A phenylalanine in a loop is the landmark of this site on the HTH lysR-type domain-containing protein from Tetragenococcus. The binder is a nanobody. All structures and outcomes here come from a prediction model rather than measurement, so real binding may differ.

Target sequence: MKIQDLIYFKHLVDSTSFTKTAETFFVSQPSISLTLKRLEEEFNVQLITRDRTSRNFQLRPEGEILYKNAGKIIDLLTATKQEMDNLETQTVQLGFLPTIGGFYLPKMLPAMSKLTPIYT

Starting nanobody: QVKLEESGGGLVQAGGSLRLSCAASGRTFNFLPAGWFRQTPGKERELVAAIEESGSDTHYADSVKGRFTISRDNAKSTVYLQMNSLKPEDTAVYYCAAIGMLTTDQYWGPGTQVTVSS

Numbering is sequential along each chain, not by an antibody scheme, and all mutations are in the binder. At the start, binder Phe37, Ala97 and Ile99 surround that phenylalanine, target Phe26, while Met101 and Leu102 of CDR3 lie against neighbouring target helices. Each variant is compared with the reference, the best design so far.

## Variant 1: positions 57 and 99

Asp57→Tyr/Ile99→Phe comes out behind in the prediction. Asp57 in CDR2 has no steady partner, whereas Ile99 in CDR3 rests against target Thr24, Phe25 and Phe26. The variant cannot be placed reliably. A ring at 99 may crowd the site, but the mutations are not separated.

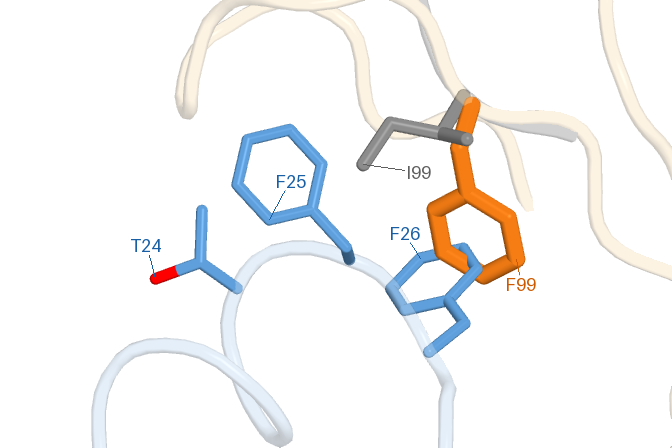
Ile99→Phe overlaid on the reference pose beside target Thr24, Phe25 and Phe26, with the old side chain gray, the new one orange and target residues blue. Here and below, any dashes link polar atoms that lie close in one sampled model; the text counts only contacts that most of the models share.

## Variant 2: position 33

Pro33→Asn, in CDR1, is predicted to stabilize the complex. Proline makes no lasting contact, but asparagine hydrogen-bonds to target Tyr8 and the backbone of target Phe25. Its amide can both donate and accept, which probably suits this polar spot.

The pose also shifts: binder Arg27 meets target Glu88 and binder Leu32 meets target Phe25, while binder Met101 loses its packing against target Ile7, Tyr8 and Phe25. This variant becomes the reference.

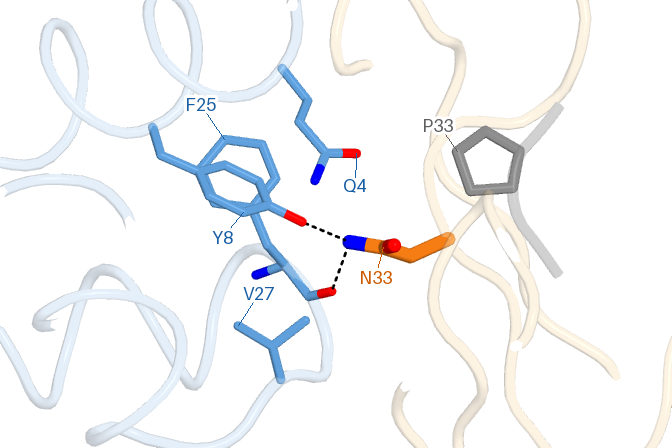
Pro33→Asn with target Gln4, Tyr8, Phe25 and Val27.

## Variant 3: positions 57 and 105

Asp57→Ser/Asp105→Glu leaves the prediction about level. Serine gives up the hydrogen bond that Asp57 now makes to target Ser31, and binder Arg27 leaves target Glu88. Position 105 in CDR3 has no steady contact either way. The lost interactions seem dispensable here, and the reference stays.

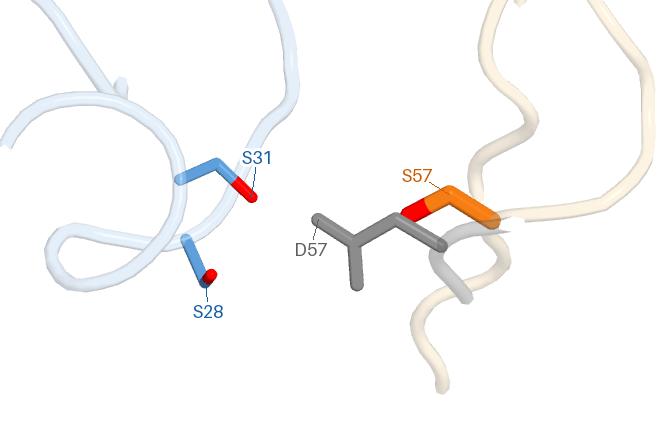
Asp57→Ser near target Ser28 and Ser31.

## Variant 4: positions 35 and 54

Gly35→Asp/Ser54→Val is far inferior by the score and is dropped. In the reference, Gly35 of CDR1 grazes target Phe26, and Ser54 of CDR2 grazes target Lys2. The variant has no dependable pose. Burying a carboxylate beside the aromatic ring could be costly, though the valine may contribute.

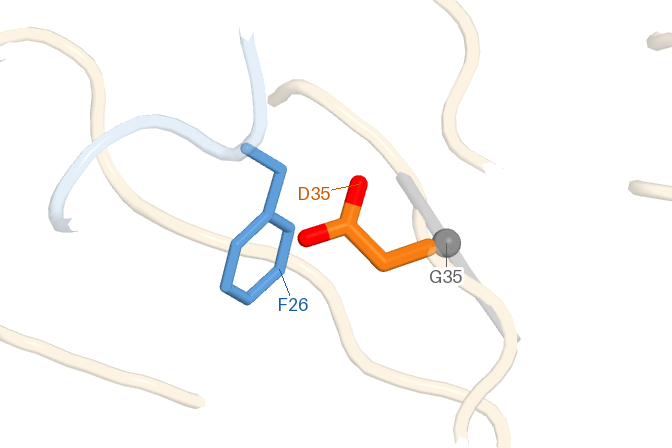
Gly35→Asp overlaid on the reference pose, next to target Phe26.

## Variant 5: position 101

With Met101→Ile, the modelled interface improves. By now the methionine only brushes target Ile7, whereas isoleucine fits against target Gln4, Ile7 and Phe25. A shorter, branched hydrophobe apparently suits the shifted pose. Binder His59 and Ile99 gain contacts with target Ser28 and Thr24, respectively, while binder Arg27 and Leu32 lose their packing. Ile101 is carried forward.

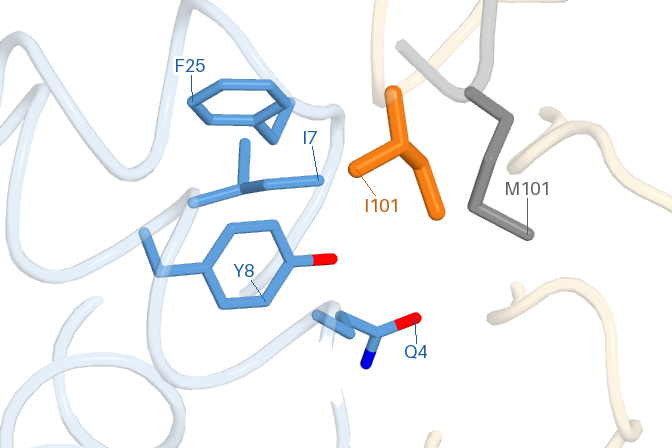
Met101→Ile among target Gln4, Ile7, Tyr8 and Phe25.

## Variant 6: position 102

Leu102→Ala is expected to reduce affinity sharply. Leucine reaches from CDR3 to target Leu77, while alanine merely skims target Ile7. The pose moves, and despite new contacts, including a salt bridge from binder Asp57 to target Lys2, binder Asn33 loses its bond to the target backbone and binder Ala50 leaves target Phe26. Leucine, which is retained, may act as a hydrophobic anchor.

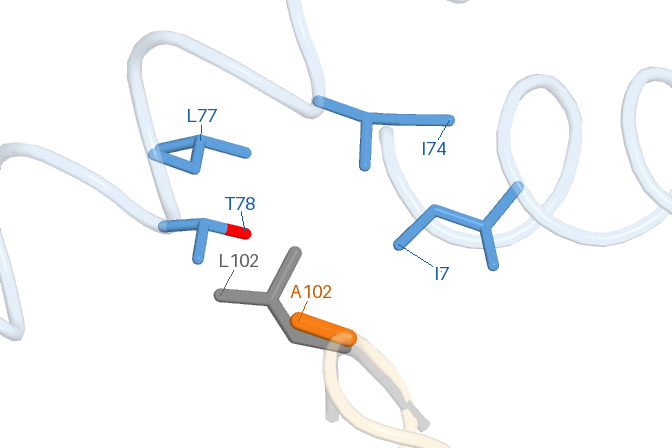
Leu102→Ala with target Ile7, Ile74, Leu77 and Thr78.

## Variant 7: position 33

Asn33→Leu falls far behind in the prediction. Leucine is close to asparagine in size, but its side chain cannot hydrogen-bond to target Tyr8 or the target Phe25 backbone, and no convincing pose emerges. This suggests that polarity matters here, beyond filling space. Asn33 stays.

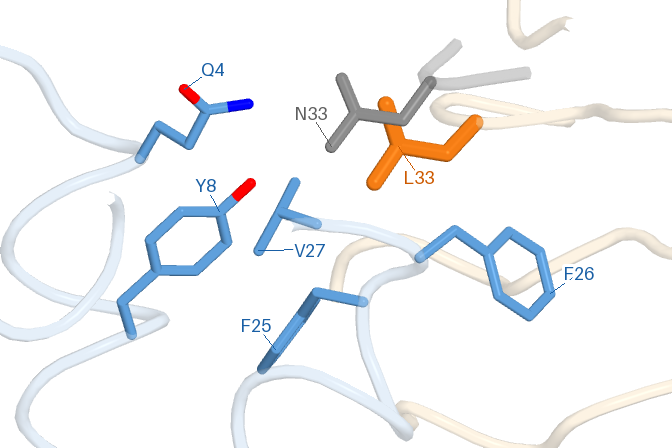
Asn33→Leu beside target Tyr8, Phe25 and their neighbours.

## Variant 8: positions 32 and 57

Leu32→Tyr/Asp57→Ser is roughly tied with the reference by the score and is not adopted. Neither residue at CDR1 position 32 engages the target steadily. Serine at 57 again forfeits the hydrogen bond to target Ser31, further evidence that this bond adds little.

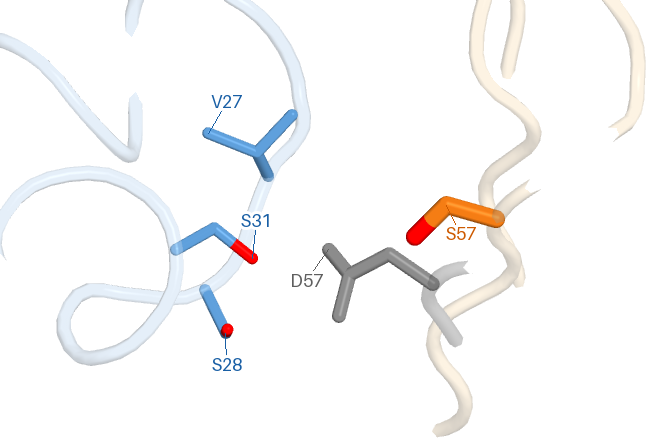
Asp57→Ser with target Val27, Ser28 and Ser31.

## Variant 9: position 99

Ile99→Trp is predicted to destabilize the complex severely and is discarded. Isoleucine lies against target Thr24, Phe25 and Phe26, but with tryptophan the nanobody's placement becomes uncertain. The indole is probably too large, which also fits the earlier variant containing Phe99.

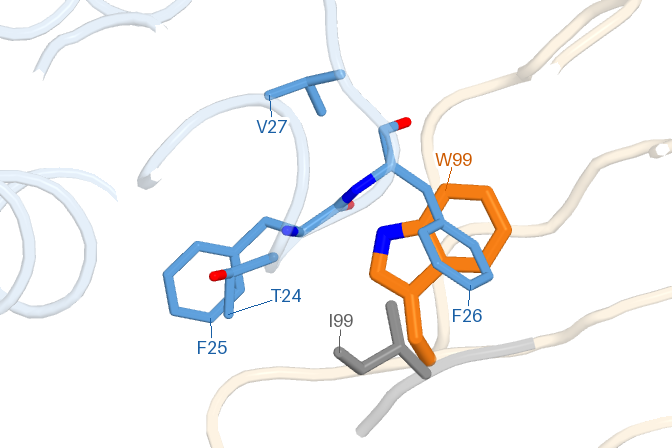
Ile99→Trp overlaid on the reference pose, with target Thr24 through Val27.

## Variant 10: positions 33 and 50

The modelled interface deteriorates badly with Asn33→Gln/Ala50→Tyr, and no trustworthy pose remains. Glutamine keeps the amide, but its extra carbon may misalign the bonds to target Tyr8 and Phe25. Tyrosine adds bulk where Ala50 of CDR2 touches target Phe26. Either could be responsible, and neither is kept.

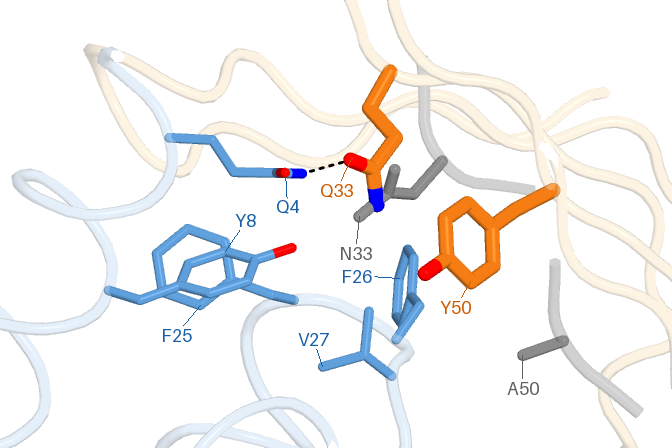
Asn33→Gln/Ala50→Tyr around target Tyr8, Phe25 and Phe26.

## Variant 11: positions 34 and 99

Ala34→Met/Ile99→Ala comes out ahead in the prediction and becomes the reference. Position 34 in CDR1 has only marginal contact with target Phe26, before and after. Ala99 still meets target Phe25 and Phe26, while binder Thr104 takes over the contact with target Thr24. Binder Glu53 replaces binder Ile101 against target Gln4, and binder Arg27 returns to target Glu88.

A smaller residue at 99 may let the surfaces settle together, although a contribution from Met34 cannot be excluded.

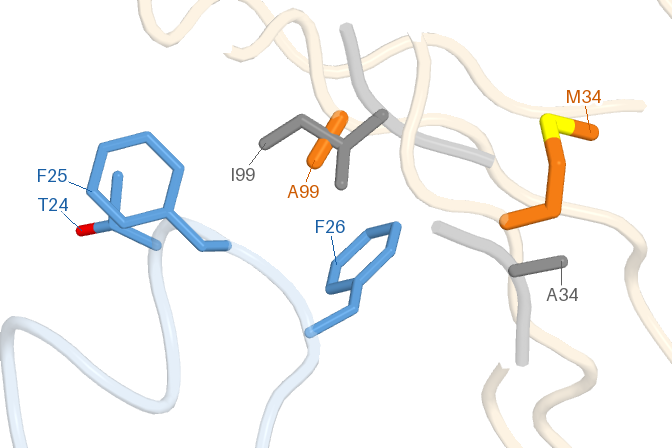
Ala34→Met/Ile99→Ala with target Thr24, Phe25 and Phe26.

## Variant 12: positions 33 and 98

Asn33→Phe/Ala98→Leu is expected to reduce affinity greatly, so the reference stands. Phenylalanine removes the amide that bonds to target Tyr8 and Phe25, and leucine enlarges a CDR3 residue at the fringe of target Phe26. No reliable pose is found. Losing the amide could suffice, judging from Asn33→Leu, but Leu98 is not tested alone.

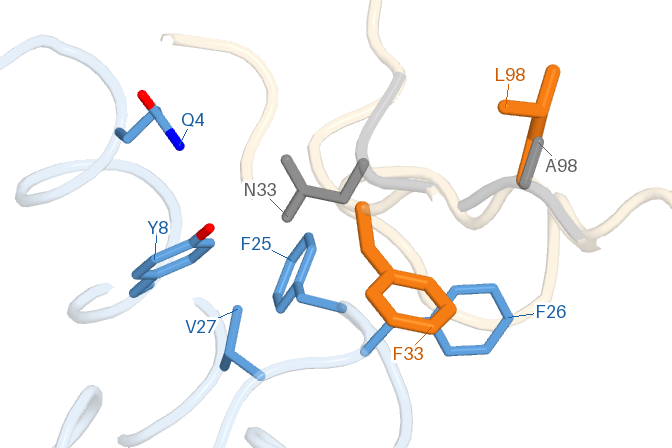
Asn33→Phe/Ala98→Leu overlaid on the reference pose, near target Tyr8, Phe25 and Phe26.

## Variant 13: positions 27 and 28

Arg27→Lys/Thr28→Asp, both in CDR1, is superior by the score. Lysine preserves arginine's packing and salt bridge with target Glu88. Where threonine simply touches target Lys81, aspartate forms a salt bridge, albeit near the like charge of target Asp85. Binder Glu53 also gains a hydrogen bond to target Gln4. The new charge pairing is a plausible explanation, but the gain belongs to the mutations jointly, and both are carried forward.

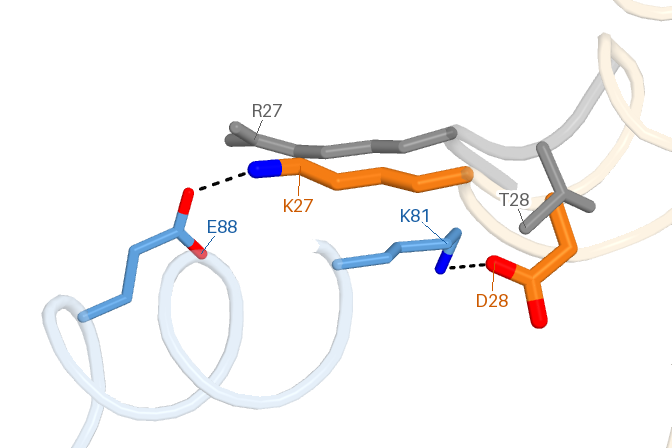
Arg27→Lys/Thr28→Asp with target Lys81 and Glu88.

## Variant 14: positions 57 and 97

Asp57→Tyr/Ala97→Met is predicted to destabilize the complex strongly and is set aside. Tyrosine turns a faint contact with target Ser31 into packing and a hydrogen bond, and methionine in CDR3 meets target Phe26 as alanine does. Other CDR2 contacts are exchanged, with binder Ala50 losing target Phe26. Crowding around that ring is possible, but the contacts do not explain so large a decline.

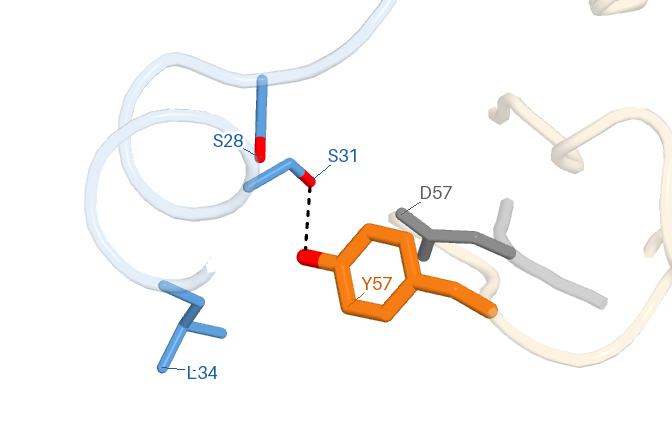
Asp57→Tyr beside target Ser28, Ser31 and Leu34.

## Variant 15: position 102

With Leu102→Phe, the modelled interface deteriorates. The ring keeps leucine's contact with target Leu77 and adds target Ile7, but binder Ile101 loses its own hold on that residue. The larger side chain seems to compete with its neighbour, and Leu102 remains.

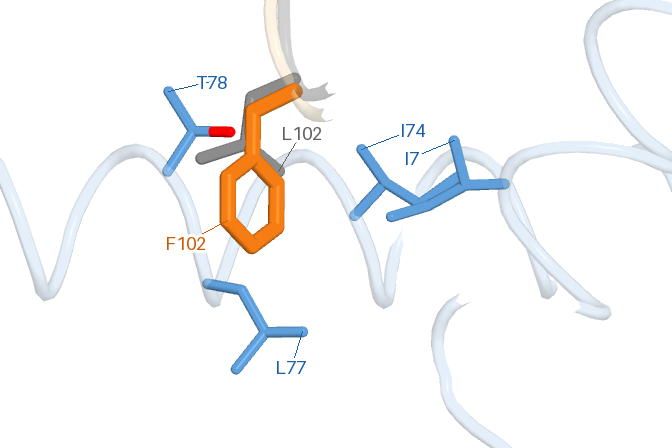
Leu102→Phe among target Ile7, Ile74, Leu77 and Thr78.

## Variant 16: positions 52 and 102

Glu52→Ser/Leu102→Gln comes out far behind in the prediction and is not kept. In CDR2, serine loses glutamate's hydrogen bond to target Tyr8 and its packing against target Val27. Polar Gln102 gives up target Leu77 and scarcely reaches target Ile7. Binder Phe31 also leaves target Lys81, and binder Glu53 loses its bond to target Gln4. Either mutation could account for the decline.

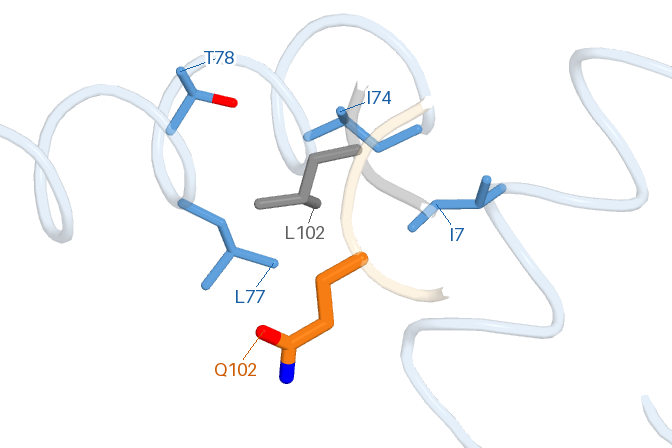
Leu102→Gln near target Ile7, Ile74, Leu77 and Thr78.

## What the target asks of a binder

The best design is variant 13, far superior to the start by the score and with a confidently predicted interface. It carries Arg27→Lys/Thr28→Asp/Pro33→Asn/Ala34→Met/Ile99→Ala/Met101→Ile.

Final sequence: QVKLEESGGGLVQAGGSLRLSCAASGKDFNFLNMGWFRQTPGKERELVAAIEESGSDTHYADSVKGRFTISRDNAKSTVYLQMNSLKPEDTAVYYCAAAGILTTDQYWGPGTQVTVSS

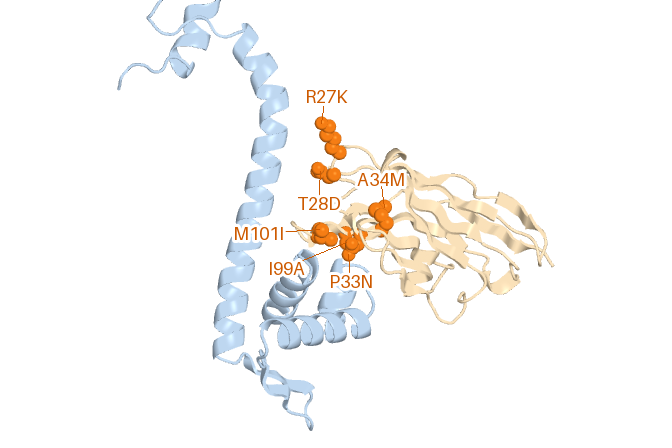
The final complex, with the target pale blue, the binder pale orange and side chains that differ from the start as orange spheres.

The predictions favor enclosing target Phe26 between the binder's framework aromatics, Phe37 and Trp108, and small residues at 50, 97 and 99. Beside this pocket they favor precise polar partners: binder Asn33 for target Tyr8 and the target Phe25 backbone, supported by binder Glu52 and by binder Gln106, which bonds to the backbone of target Glu23 and Thr24.

Along the helices, the modelled preference is for medium aliphatic side chains, binder Ile101 and Leu102, against target Ile7 and Leu77, and for complementary charges at binder 27 and 28, facing target Glu88 and Lys81.

The predictions argue against a hydrophobic residue at binder 33, a large aromatic at 99, and shrinking or enlarging Leu102. Less certainly, because these mutations come in pairs, they disfavor bulk at 50, 97 or 98, charge at 35, tyrosine at 57, serine at 52 and a polar residue at 102.